Residue replacements in an antibody Fv against acyl carrier protein

Target, acyl carrier protein: MFDKIAEIIASQLRADQADITEDTNVMEDLGADSLDVVEILMAIEENFGVSVSDDEIPNLKTVRDIVEYVESNM

Starting heavy-chain and light-chain variable domains: VH: QVKLQQSGAEFVKAGASVKLSCKTSGYTFTDLVIHWVKQSPGQGLEWIGEIKAKNDRKNYNQKFKGKATLTVDKSSSTAYMHLNSLTSEDSAVYYCTSQKRGISSWGQGTTVTVSS VL: DIELTQSPLSLPVSLGDQASISCTSSQSLLDEYVPTRLHWYLQKPGQSPKLLIYTVSNRFSGVPDRFSGSGSGTDFTLKISRVEAADLGIYFCSQSYGTTDTFGGGTKLEIK

The site was a largely acidic surface of helices and loops. In the starting model, target R14 lay among light-chain CDR3 and heavy-chain CDR2 residues. Heavy-chain CDR2 also met target L30 and G31, heavy-chain CDR3 faced target D33, L35 and D36, and light-chain CDR1 lay along the target helix bearing E7, I8 and S11.

All structures and outcomes here were computed predictions, and none was checked by experiment. Residues were numbered sequentially along each chain, not by an antibody scheme. Each step was made on, and compared with, the best design so far, called the template.

1. Heavy-chain K52Y left predicted binding about the same, and the template was kept. The lysine had hydrogen-bonded to the backbone of target L13 and L30, whereas the tyrosine kept the L13 bond and rested against target G31. Heavy-chain N55 and R57 gained bonds to the target backbone, while light-chain T99 lost its contact with target A15. These changes may have roughly cancelled.

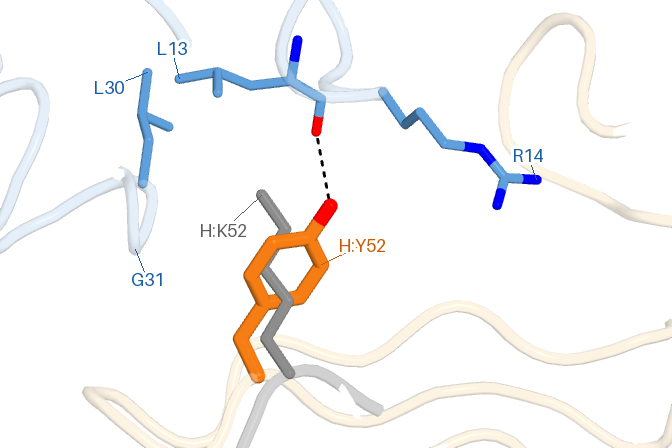
Heavy-chain K52Y near target L13, R14, L30 and G31, with the old side chain gray, the new one orange and target residues blue. Only one of the repeated predictions is pictured each time, with dashes for its possible hydrogen bonds; the description keeps to bonds found in a majority of the models.

2. Light-chain Y33S with light-chain T100F gave a large predicted loss. The tyrosine had lain against target E7, I8 and N47, while the threonine had only grazed target R14. The variant could not be placed reliably on the target, so its contacts were unknown. Removing the aromatic surface or adding bulk beside R14 could each have been responsible.

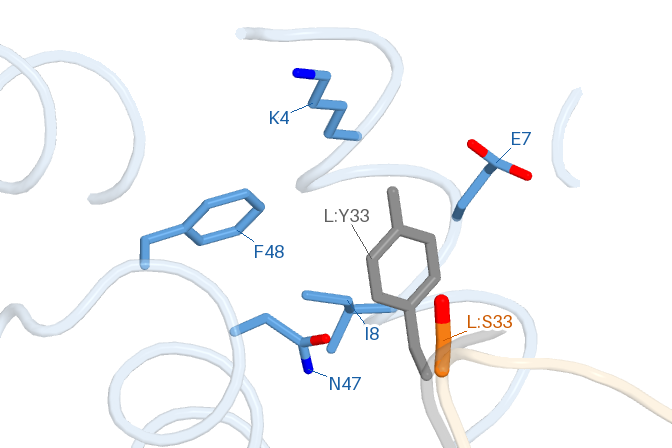
Light-chain Y33S, overlaid on the template's pose, near target E7, I8 and N47.

3. With heavy-chain N55K and light-chain E32F, the design was predicted to bind far worse. The asparagine had been at the fringe of target E28 to G31, and the glutamate had sat near the like-charged target E7. Adding a positive charge and removing a negative one might have seemed suited to an acidic target, but no dependable complex emerged to show which replacement did the harm.

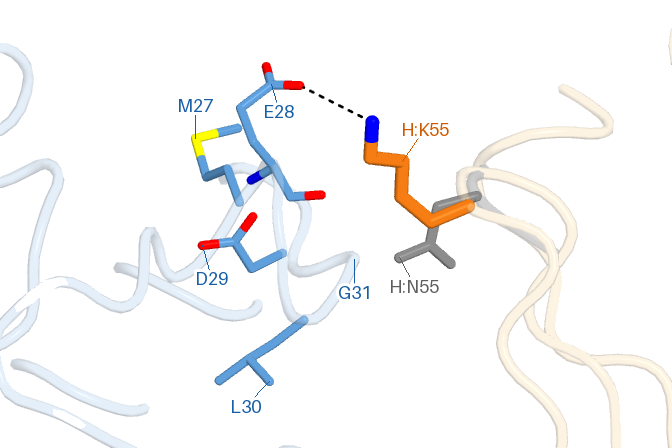
Heavy-chain N55K beside the target stretch from M27 to G31.

4. Heavy-chain N55I with light-chain Y33K produced a large predicted loss. The model settled on no convincing arrangement. Isoleucine lacked the asparagine's polar amide near target E28 and D29, and lysine offered no flat ring for target I8 and its neighbours. Either might have mattered, and the pair did not separate them.

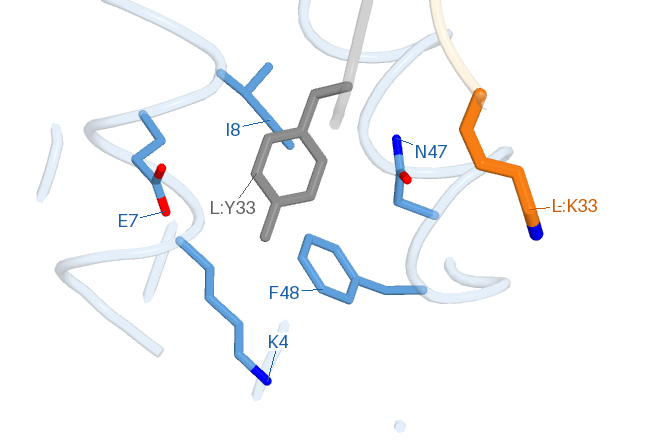
Light-chain Y33K, overlaid on the template's pose, near target K4, E7, I8 and N47.

5. The design carrying light-chain S96V and T99A was predicted to bind much worse. Both original residues had made backbone hydrogen bonds to target R14, and T99 had also touched target A15. The new contacts could not be established. Backbone bonds can in principle survive a side-chain replacement, so crowding or a change in loop shape was a plausible cause.

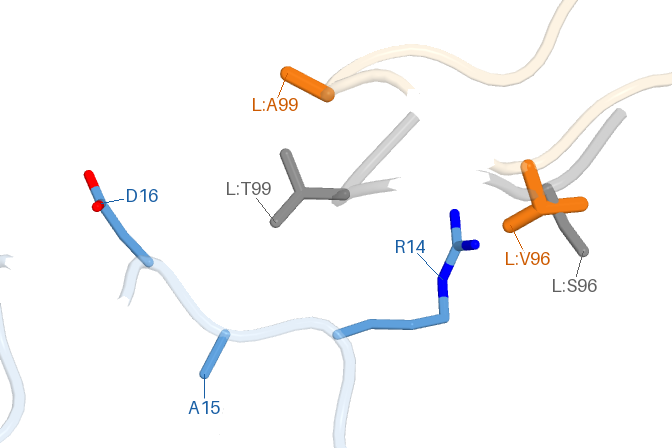
Light-chain S96V and T99A, overlaid on the template's pose, near target R14, A15 and D16.

6. Heavy-chain R101H brought a predicted gain and entered the template. The arginine in CDR3 had formed salt bridges with target D33 and D36 and leaned on target L35. The histidine hydrogen-bonded to target D33, D36 and E39 and fitted against L35 and D36. A compact polar ring apparently suited this acidic patch better than a long cation, with heavy-chain K100 still supplying positive charge next door.

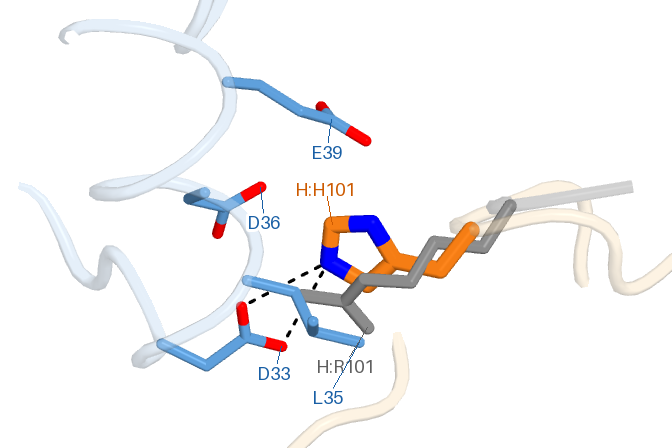
Heavy-chain R101H among target D33, L35, D36 and E39.

7. Heavy-chain K52Y together with light-chain D101S was predicted to bind better, and both replacements were carried forward. The tyrosine kept the lysine's contacts with target L13 and G31 but dropped its bond to target L30. The serine exchanged a salt bridge with target R14 for a hydrogen bond. Heavy-chain R57 gained bonds to the backbone of target L13, R14 and L30, while light-chain D31 and T99 lost theirs to target S11 and R14, respectively. K52Y alone had been neutral on an earlier template, but D101S was never tried alone, so the gain could be assigned only to the pair.

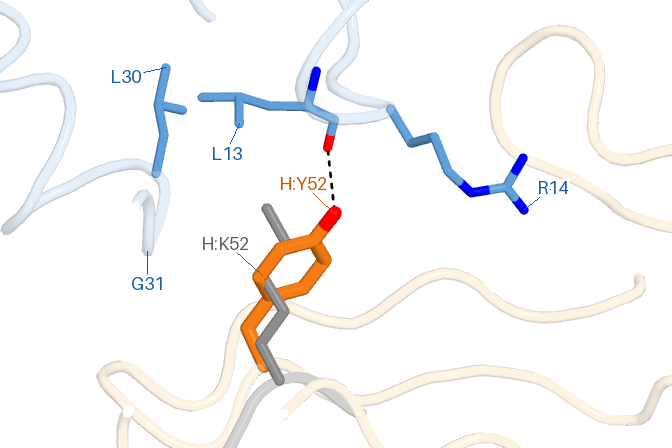
Heavy-chain K52Y beside target L13, R14, L30 and G31.

8. Heavy-chain N55L caused a large predicted loss. In this template the asparagine hydrogen-bonded to the backbone of target E28 and D29. Leucine, whose side chain could make no such bonds, lay against target L30 and G31 instead. Nearby, heavy-chain Y52 switched its bond from target L13 to G31, and heavy-chain R57 lost its bond to target R14 and its packing against L30. The amide seemed to help hold CDR2 in register.

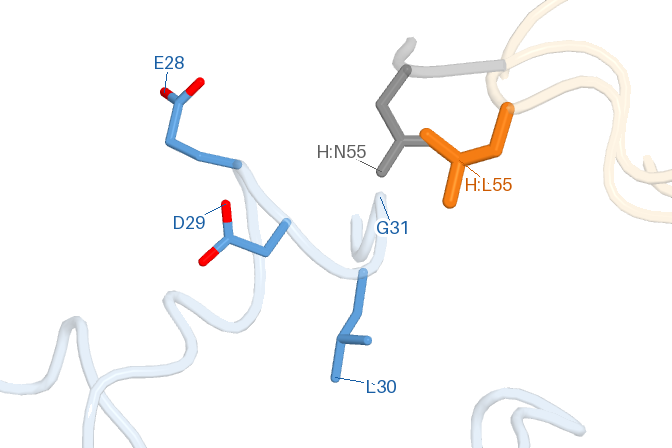
Heavy-chain N55L with target E28, D29, L30 and G31.

9. Heavy-chain E50W and N55F gave a design predicted to bind far worse. The glutamate had formed a salt bridge with target R14, and the asparagine had bonded to the backbone of target E28 and D29. No trustworthy placement was found. Bulky aromatics were unlikely to reproduce either polar interaction, though their separate effects remained unknown.

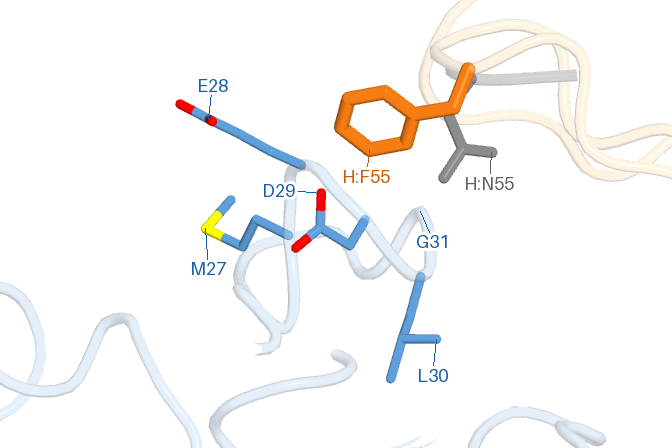
Heavy-chain N55F, overlaid on the template's pose, beside target M27 to G31.

10. Heavy-chain H101R, a return to the starting residue, led to a predicted loss. The histidine had engaged target D33, L35, D36 and E39. The arginine lay against E39 and formed a salt bridge with it, without recovering its original bridges to the aspartates. As in step 6, fit appeared to matter more here than a full positive charge.

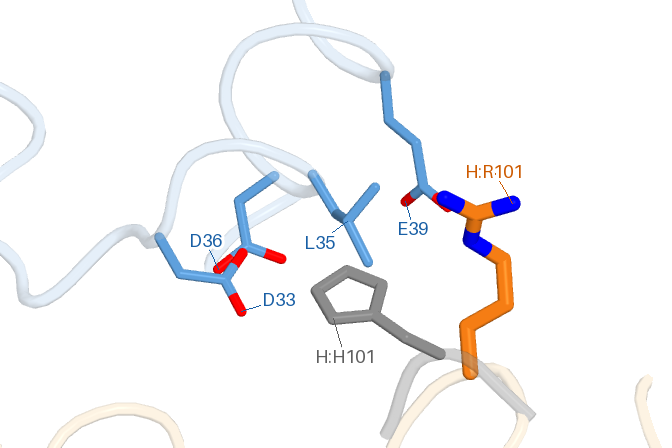
Heavy-chain H101R among target D33, L35, D36 and E39.

11. Light-chain S96G yielded a predicted gain and joined the template. The backbone hydrogen bond from this CDR3 position to target R14 persisted, and light-chain Y33 gained a hydrogen bond to target E7. The local contact did not explain the improvement, although glycine may have given the loops room to settle.

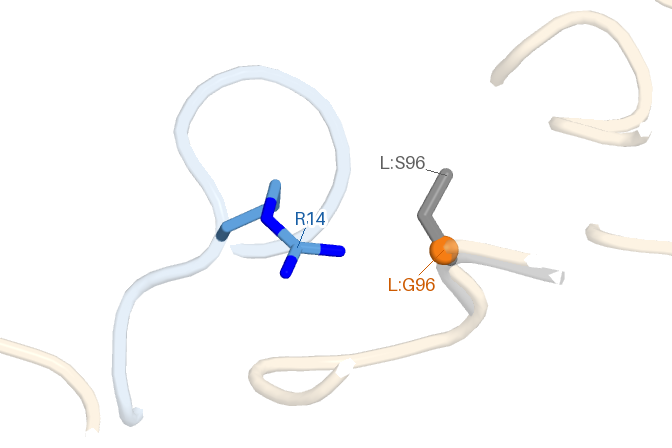
Light-chain S96G next to target R14.

12. Heavy-chain R57F with light-chain G98F resulted in a large predicted loss. The arginine had bonded to the backbone of target L13, R14 and L30, linking separate stretches of the site, and the glycine had made a backbone bond to R14. The variant's position on the target was too uncertain to interpret. Loss of the arginine's hydrogen-bond donors and crowding in light-chain CDR3 were both plausible causes.

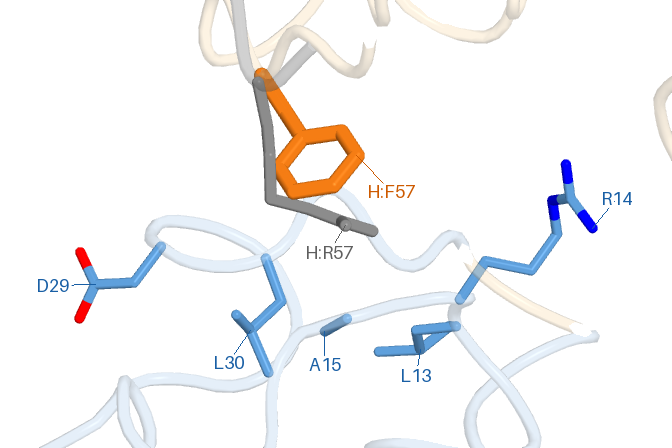
Heavy-chain R57F, overlaid on the template's pose, near target L13, R14, A15 and L30.

13. With heavy-chain N55K alone, the design was predicted to bind much worse. The lysine kept a bond to the backbone of target E28 but lost the one to D29, lying along target D29, L30 and G31 instead. It formed no salt bridge despite the nearby acids. Together with step 8, this suggested that the position needed a short amide matched to the target backbone.

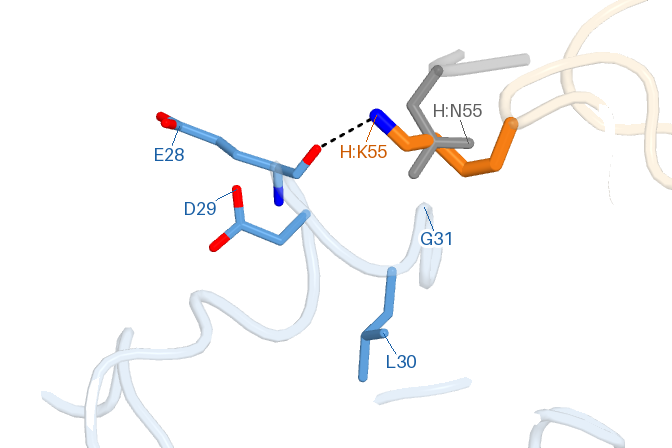
Heavy-chain N55K with target E28, D29, L30 and G31.

14. Light-chain Y33L gave a large predicted loss. Leucine still touched target E7, I8 and S11, but lacked the tyrosine's hydrogen bond to E7 and its reach to target N47. Light-chain E32 no longer sat close to the like-charged E7, yet any relief was evidently too small to compensate. Hydrophobic character alone seemed insufficient against these helices.

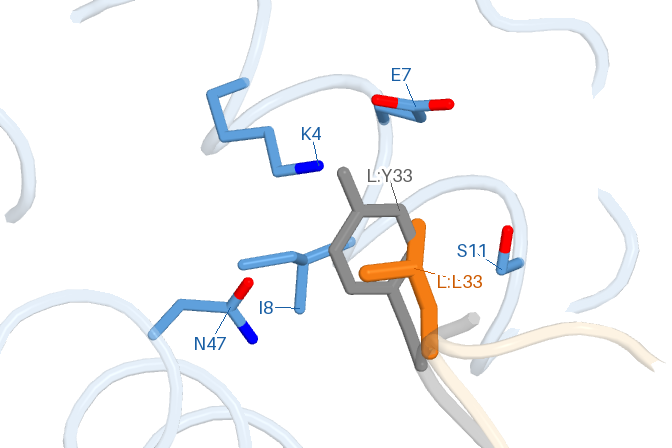
Light-chain Y33L near target E7, I8, S11 and N47.

15. Heavy-chain Y52V made no appreciable difference to predicted binding, so tyrosine stayed in the template. Valine preserved the contact with target G31 but not the bond to the backbone of target L13, and heavy-chain N55 lost its bond to target E28. Lysine, tyrosine and valine had all been tolerated here, suggesting that this position asked little of its side chain.

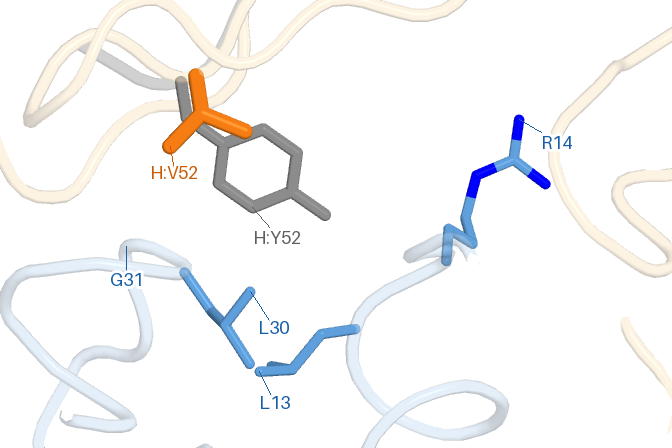
Heavy-chain Y52V beside target L13, R14, L30 and G31.

16. The light-chain G96T variant was predicted to bind far worse. The backbone bond to target R14 survived, but light-chain Y33 lost its hydrogen bond to target E7, and light-chain R37 no longer rested against R14. With glycine also preferred to serine, the likely explanation was limited space, with a branched side chain disturbing the neighbouring CDR1.

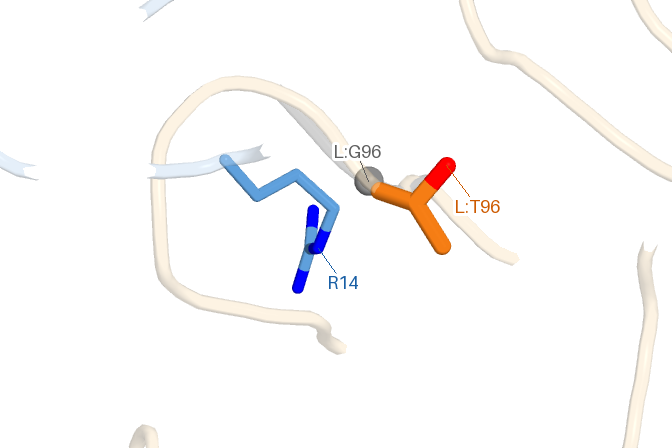
Light-chain G96T next to target R14.

17. Light-chain Y33W left predicted binding essentially unchanged and was not adopted. Tryptophan retained the hydrogen bond to target E7 and the packing against target E7, I8, S11 and N47, and it also reached target K4. Set against leucine in step 14, this pointed to a need for a broad aromatic ring able to donate a hydrogen bond, with no evident benefit from extra reach.

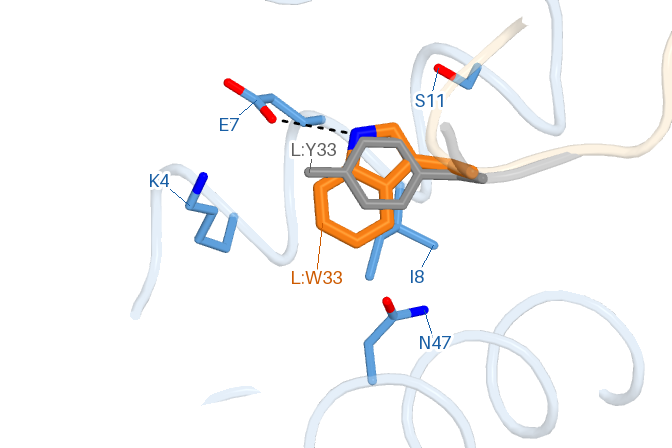
Light-chain Y33W near target K4, E7, I8, S11 and N47.

The best design was the template established in step 11, carrying heavy-chain K52Y and R101H and light-chain S96G and D101S. It was predicted to bind far better than the starting design, and its interface was modelled with confidence.

Final sequences: VH: QVKLQQSGAEFVKAGASVKLSCKTSGYTFTDLVIHWVKQSPGQGLEWIGEIYAKNDRKNYNQKFKGKATLTVDKSSSTAYMHLNSLTSEDSAVYYCTSQKHGISSWGQGTTVTVSS VL: DIELTQSPLSLPVSLGDQASISCTSSQSLLDEYVPTRLHWYLQKPGQSPKLLIYTVSNRFSGVPDRFSGSGSGTDFTLKISRVEAADLGIYFCSQGYGTTSTFGGGTKLEIK

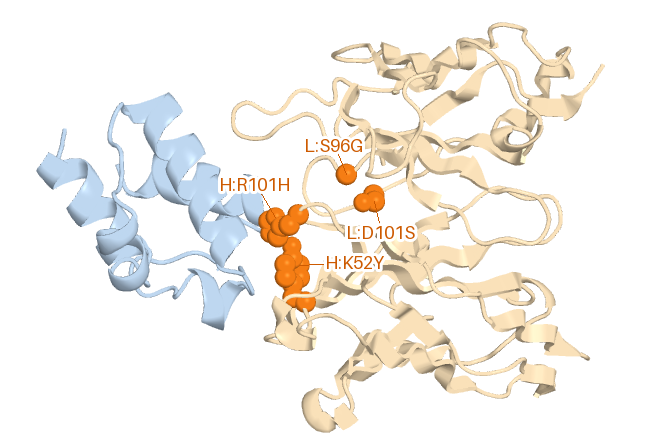
The whole final complex, with the target pale blue, the binder pale orange and the side chains that differ from the start as orange spheres.

Overall, the predictions favored a binder that surrounded target R14 with polar groups. These came from heavy-chain E50, light-chain S101 and the backbone of light-chain CDR3, where glycine did best at position 96. Along the exposed target backbone, they favored keeping the hydrogen-bonding side chains of heavy-chain N55, facing target E28 and D29, and heavy-chain R57, facing target L13, R14 and L30. The evidence for heavy-chain E50 and R57 and light-chain G98 and S101 was less direct, since each was changed only as part of a pair.

At the acidic patch around target D33 and D36, the predictions preferred histidine to arginine at heavy-chain 101, alongside the charged heavy-chain K100. Against target E7, I8 and N47, they favored tyrosine or tryptophan at light-chain 33, while heavy-chain 52 was permissive. They argued against leucine or lysine at heavy-chain 55, a non-aromatic residue at light-chain 33, branching at light-chain 96 and, more tentatively, added bulk elsewhere around target R14. Acidic as the target was, they gave no support to adding positive charge at the expense of well-placed hydrogen bonds.